The target is a MoaD/ThiS family protein from an unclassified Streptomyces, and the sequence used may be just one domain of it. The site in question spanned several strands, the loops beside them and a neighbouring helical stretch.

Target sequence: MYRVTIIRKGQPADRRTATTGGDLRNIVYDVIRAEGSEITDSDHSGLIRLIGNARSMADVDGFAALEFGDTAITIRSHIA

The binder was an antibody Fv, which started as: VH: QVQLLESGAELARPGASVKLSCKASGYTYFDYAIQWVRQRPGQGLEWIGAIYFFDGIARYSQKFKGKATLTADTSSSTASMQLSSLASEDSAVYYCARGIVKFAYWGQGTSVTVSS VL: DIQMTQSPSSLSASLGGKVTITCKANQDSDRGVAWYQHKPGKGPRLLIYYASILESGISSRFSGSGSGRDYSFSISNLEPEDAATYYCLQYFRNRRTFGGGTKLEIK

Numbering runs sequentially along each chain. Antibody residues are labelled heavy or light, and all others belong to the target. Every structure and ranking here was computed, and no affinity was measured. Each variant was compared with the best design up to that point, called the parent.

## Variant 1: heavy A58->T

Heavy A58->T, in CDR-H2, ranked better than the starting design. The start could not be placed on the target with confidence, whereas this variant could. Heavy T58 itself made no consistent contact, so the contacts don't explain the gain. Threonine favors extended backbone and may have steadied the loop. This variant became the parent.

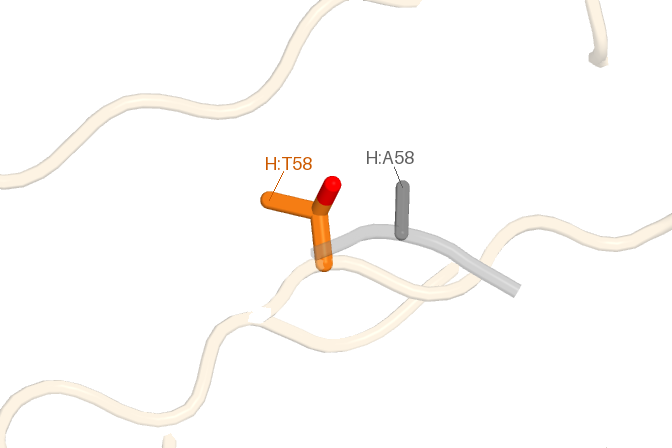
Heavy A58->T, with no target residue near enough to draw; close-ups show the old side chain in gray, the new one in orange and target residues in blue. Each close-up shows one of several predicted models, with close polar atoms joined by dashes; the discussion ignores those that don't recur across predictions.

## Variant 2: heavy Y27->E

With heavy Y27->E in CDR-H1, predicted binding was essentially unchanged. The tyrosine had rested against K9 in a target loop, and the glutamate formed a salt bridge with it instead. The light chain gained packing against G46, R49 and L50 but lost contacts with N53, E67 and F68. An exposed salt bridge competes with water, so it may have been worth no more than the packing it replaced. The parent stayed.

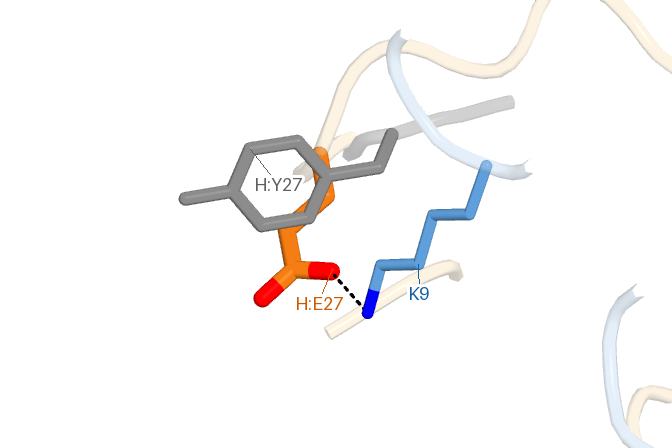
Heavy Y27->E beside target K9.

## Variant 3: heavy F54->Y

The CDR-H2 swap heavy F54->Y was predicted to strengthen binding. Phenylalanine had touched T5, I7, A13 and R15, while tyrosine kept only I7 and A13. Elsewhere, light R95 gained a salt bridge with D61, and light Y50 lost its contacts with E67 and F68. A ring with a polar tip plausibly suits this partly polar patch, although the gain could also have come from the new salt bridge. The swap was carried forward.

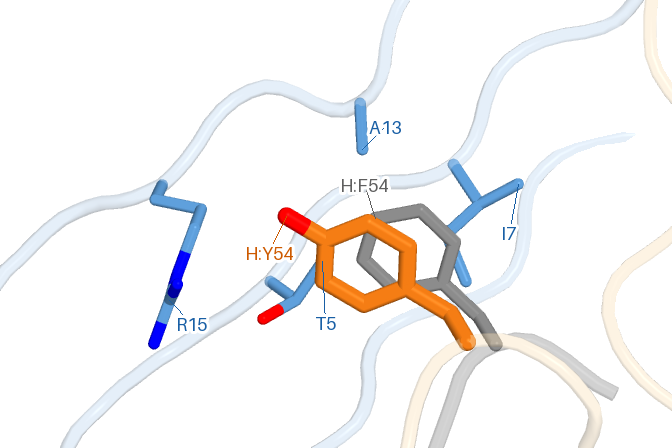
Heavy F54->Y with target T5, I7, A13 and R15.

## Variant 4: light F92->S and N94->I

Light F92->S and light N94->I, both in CDR-L3, together ranked far worse, and no reliable pose remained. In the parent, both positions lay against M57. Light N94 also touched F63 and hydrogen-bonded to D61 and the F63 backbone. Isoleucine's side chain cannot make such bonds, and serine offers little to a methionine, so either swap could have done the damage. Neither was kept.

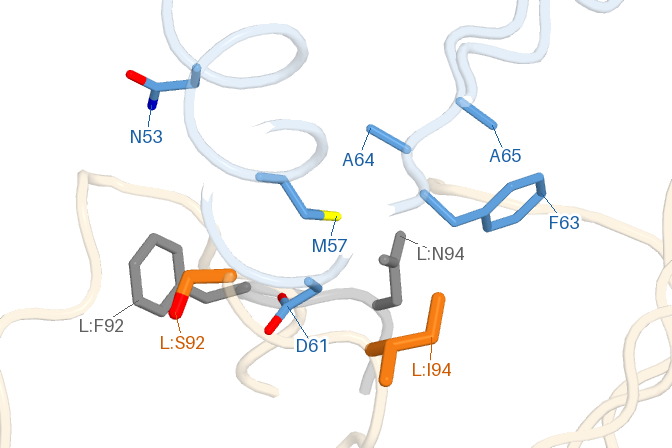
Light N94->I and F92->S with target N53, M57, D61, F63, A64 and A65.

## Variant 5: heavy I57->L

Predicted affinity fell with heavy I57->L in CDR-H2. Leucine still met F63 on the target's sheet, but the pose moved. Heavy D55 traded packing against R76 for a salt bridge, heavy V101 and K102 gained contacts with E67 and G69, and heavy Y32 lost its hydrogen bond to E67. As the two isomers differ mainly in where they branch, shape probably mattered here. The parent kept isoleucine.

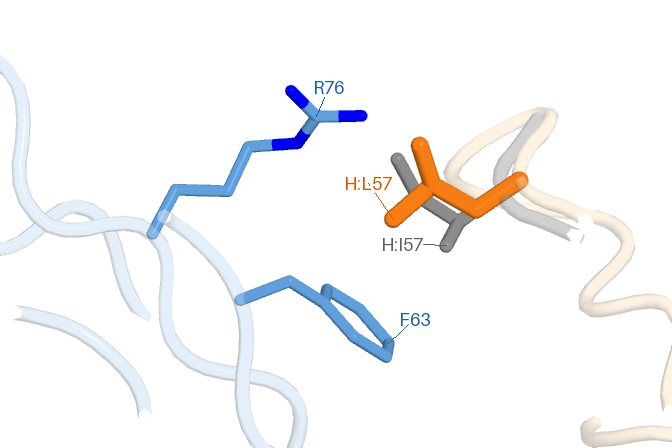
Heavy I57->L near target F63 and R76.

## Variant 6: heavy I100->L and light F92->L

Pairing heavy I100->L in CDR-H3 with light F92->L in CDR-L3 reduced predicted binding. Heavy L100 preserved the packing on A65 and E67 and the backbone hydrogen bond to E67, and it also reached A72. Light L92 touched L50, where the phenylalanine had touched M57.

Some changes looked favorable: heavy V101 met E67, light D30 formed a salt bridge with R49, and light R31 no longer sat near that like charge. However, heavy Y32 lost both its packing and its hydrogen bond with E67. That bond also vanished in variant 5, which suggests it mattered. The swaps could not be judged separately, and both were dropped.

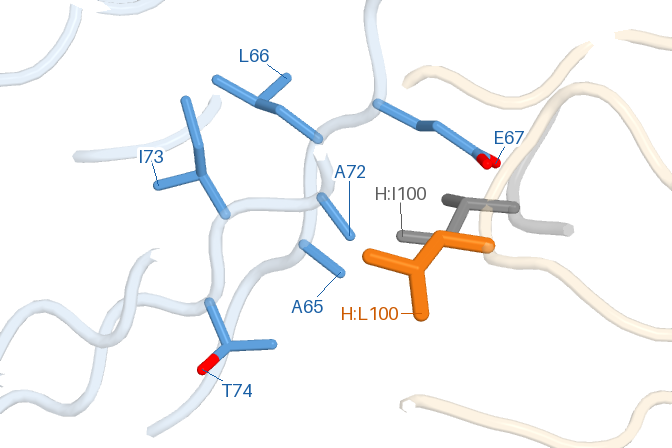
Heavy I100->L with target A65, L66, E67, A72, I73 and T74.

## Variant 7: light G32->V and I53->V

Light G32->V in CDR-L1 plus light I53->V in CDR-L2 was predicted to diminish binding sharply, leaving no dependable pose. Light I53 had packed on G46 in the target helix, and a shorter valine might not have reached it. Light G32 had no regular contact, but glycine allows tight spacing and backbone angles that valine does not. Either explanation was possible, and the parent was retained.

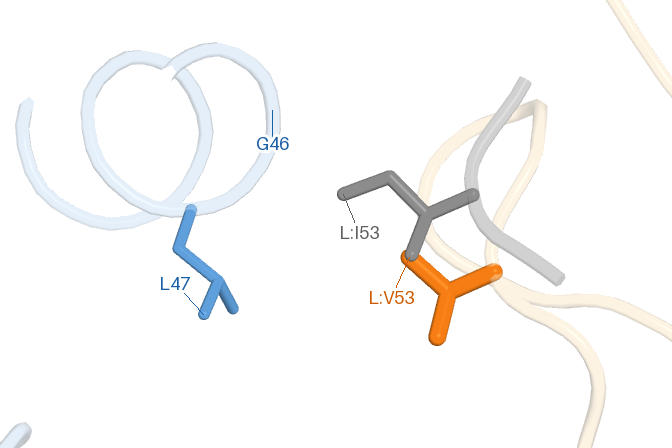
Light I53->V laid onto the parent's pose, with target G46 and L47.

## Variant 8: heavy I57->Y and K102->R

The combination of heavy I57->Y in CDR-H2 and heavy K102->R in CDR-H3 ranked much worse and could not be docked convincingly. Heavy I57 had leaned on F63, while heavy K102 had bonded to E67 through its backbone. Arginine preserves both charge and backbone, so the bulky tyrosine seemed the likelier problem at a position sensitive even to leucine, though this was not isolated. Both swaps were discarded.

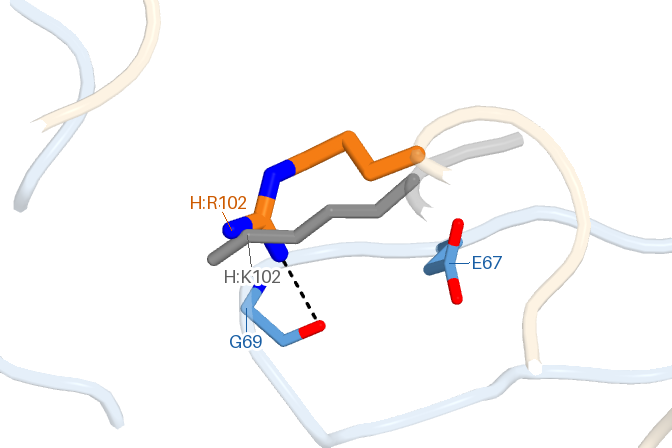
Heavy K102->R near target E67 and G69.

## Variant 9: heavy D55->W

On its own, heavy D55->W in CDR-H2 greatly reduced predicted binding, and the pose became uncertain. The aspartate had fitted against F63, T74 and R76 and hydrogen-bonded to T74. Tryptophan removed a small hydrogen-bond acceptor, along with its negative charge next to an arginine, and probably crowded the sheet too. Aspartate stayed.

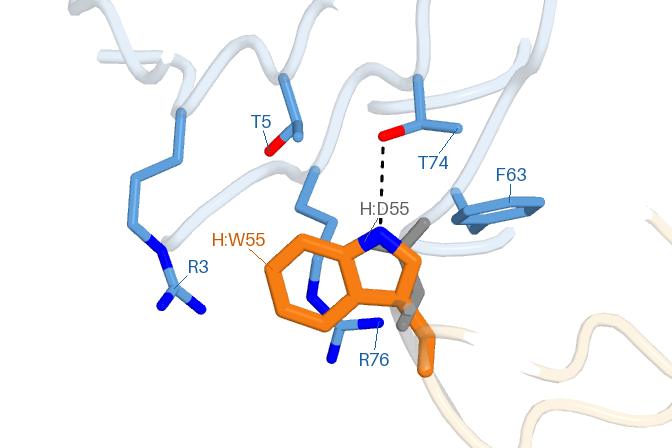
Heavy D55->W with target R3, T5, F63, T74 and R76.

## Variant 10: heavy K102->D and light R31->G

Predicted affinity fell steeply with heavy K102->D in CDR-H3 and light R31->G in CDR-L1, and no trustworthy pose emerged. Heavy K102's backbone had bonded to E67, so aspartate would have brought a negative charge close to that glutamate. Light R31 had sat near R49, and glycine would have removed the repulsion but may have loosened the loop. The blame could not be divided, and the parent stood.

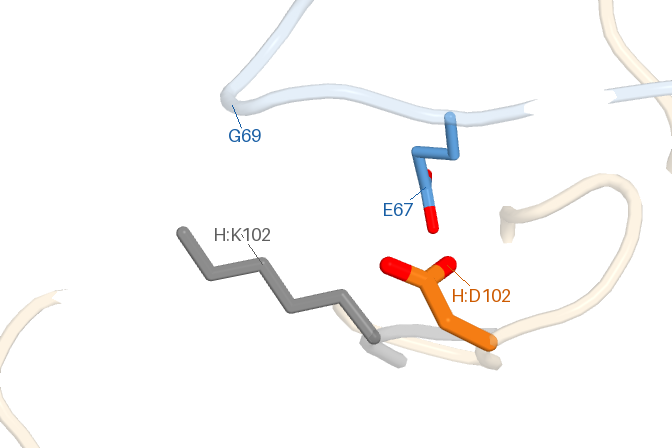
Heavy K102->D laid onto the parent's pose, with target E67 and G69.

## Variant 11: heavy F53->P and light I53->F

Heavy F53->P in CDR-H2, together with light I53->F in CDR-L2, improved predicted binding. Heavy position 53 had no lasting target contact before or after. Light F53 packed on G46 as isoleucine had, and heavy Y32 gained contact with D70. A glycine leaves a flat spot on a helix that can suit an aromatic ring, while proline may have stiffened CDR-H2. Neither could be credited alone, and both entered the parent.

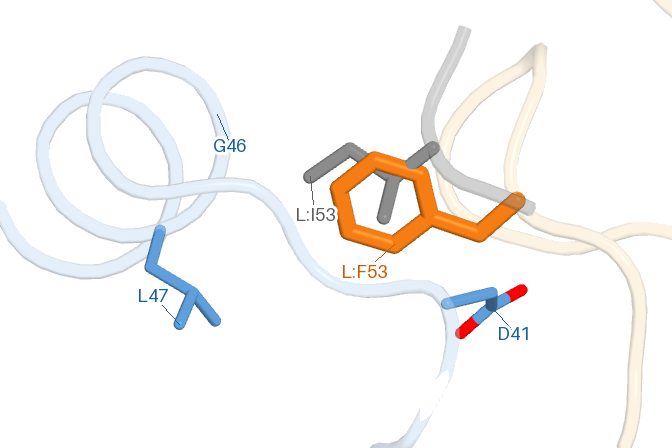
Light I53->F with target D41, G46 and L47.

## Variant 12: heavy I57->V and light R31->N

Heavy I57->V in CDR-H2 and light R31->N in CDR-L1 were jointly predicted to boost binding. Valine maintained the F63 contact and, unlike leucine or tyrosine, shares isoleucine's beta-branching. Light N31 only grazed R49, replacing a like-charge encounter with a neutral one. Heavy Y54 also picked up R15. Relief of repulsion was an attractive explanation, but a better valine fit could have contributed. Both swaps were carried forward.

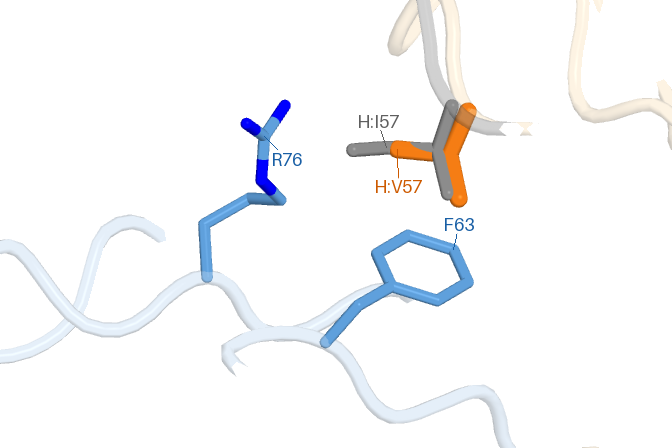
Heavy I57->V near target F63 and R76.

## Variant 13: heavy V57->I and light G32->N

The reversion heavy V57->I in CDR-H2, combined with light G32->N in CDR-L1, ranked far worse and gave no credible pose. Heavy V57 had packed on F63, but so had isoleucine in earlier parents. Suspicion therefore fell on light G32, despite its lack of a stable contact. Both variants that replaced this glycine lost the pose, hinting at a structural role, although each carried a second swap. The parent was unchanged.

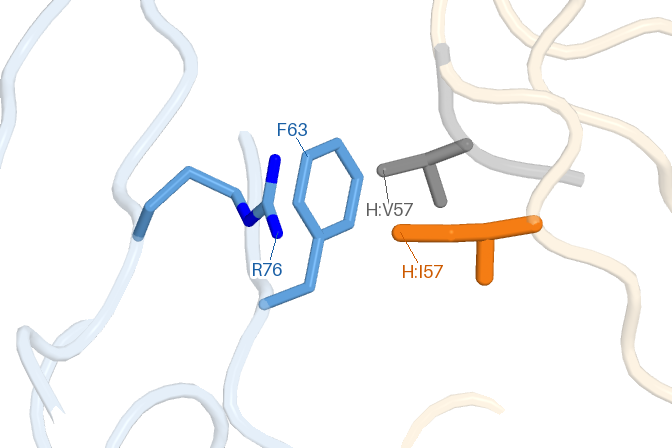
Heavy V57->I near target F63 and R76.

## Variant 14: light S29->I

Light S29->I in CDR-L1 left predicted binding about the same. Neither residue engaged the target consistently, so the extra hydrophobic surface apparently had nothing to bury against. Serine was kept.

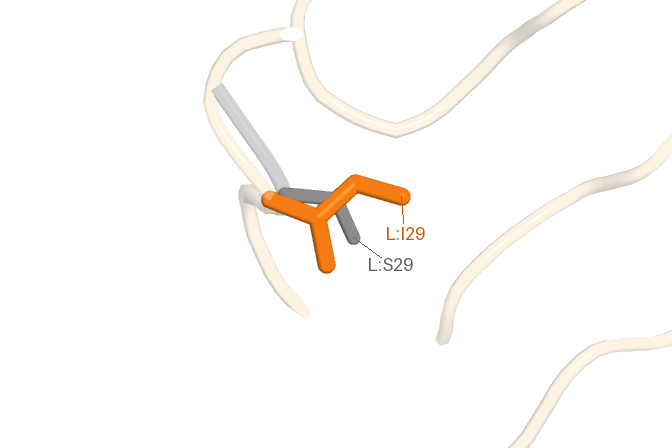
Light S29->I, with no target residue close enough to draw.

## Variant 15: light R93->L

The CDR-L3 swap light R93->L ranked about level with the parent. Arginine had packed on M57, whereas leucine only brushed it. That contact seemed to contribute little, and the swap was not adopted.

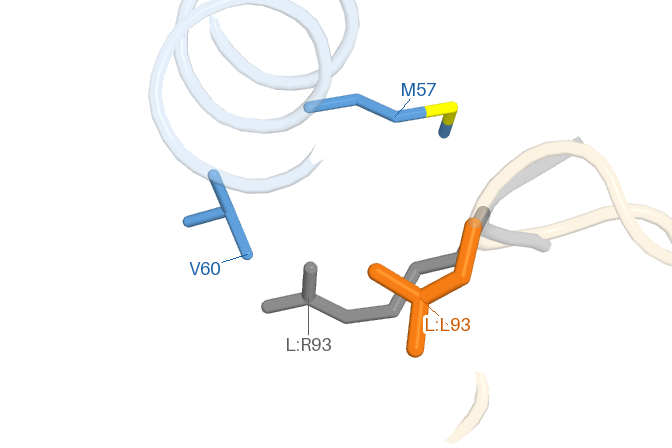
Light R93->L with target M57 and V60.

## The resulting design

The best design overall was variant 12, carrying heavy F53->P, F54->Y, I57->V and A58->T, plus light R31->N and I53->F. It ranked far better than the start, though confidence in its predicted interface was only moderate.

Its sequences were: VH: QVQLLESGAELARPGASVKLSCKASGYTYFDYAIQWVRQRPGQGLEWIGAIYPYDGVTRYSQKFKGKATLTADTSSSTASMQLSSLASEDSAVYYCARGIVKFAYWGQGTSVTVSS VL: DIQMTQSPSSLSASLGGKVTITCKANQDSDNGVAWYQHKPGKGPRLLIYYASFLESGISSRFSGSGSGRDYSFSISNLEPEDAATYYCLQYFRNRRTFGGGTKLEIK

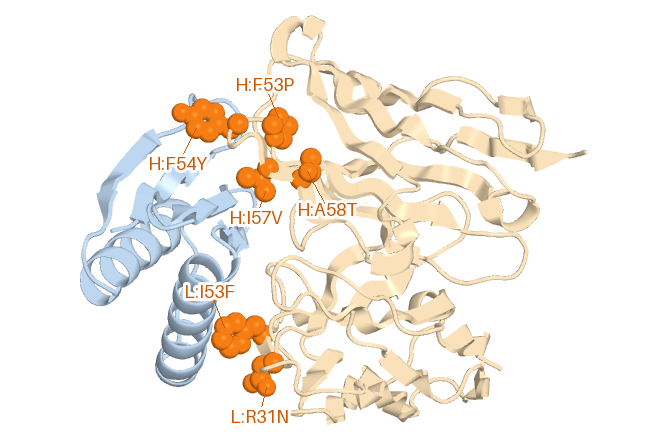
The whole final complex, with the target pale blue, the binder pale orange and side chains that differ from the start as orange spheres.

On the target's sheet, the predictions favored a binder that anchored E67, using the backbone of heavy I100, V101 and K102 and a hydrogen bond from heavy Y32. Around F63, they favored a compact, beta-branched side chain at heavy 57 and a small acidic one at heavy 55, bonding to T74. Tyrosine at heavy 54 suited the patch around T5, A13 and R15. D61 took polar partners, namely a salt bridge from heavy R59 and a hydrogen bond from light N94, which also bonded to the F63 backbone.

Along the helix, the best model had an aromatic light F53 over G46 and L47, light Y50 against R49 and L50, hydrogen bonds from light D30 and Y50 to N53, and a neutral light N31 near R49. Threonine at heavy 58 helped without a steady contact of its own.

The clearest things to avoid were tryptophan at heavy 55 and leucine at heavy 57. Evidence from paired swaps also argued, less firmly, against replacing light G32, disturbing light F92 and N94, or putting an acid at heavy 102 beside E67.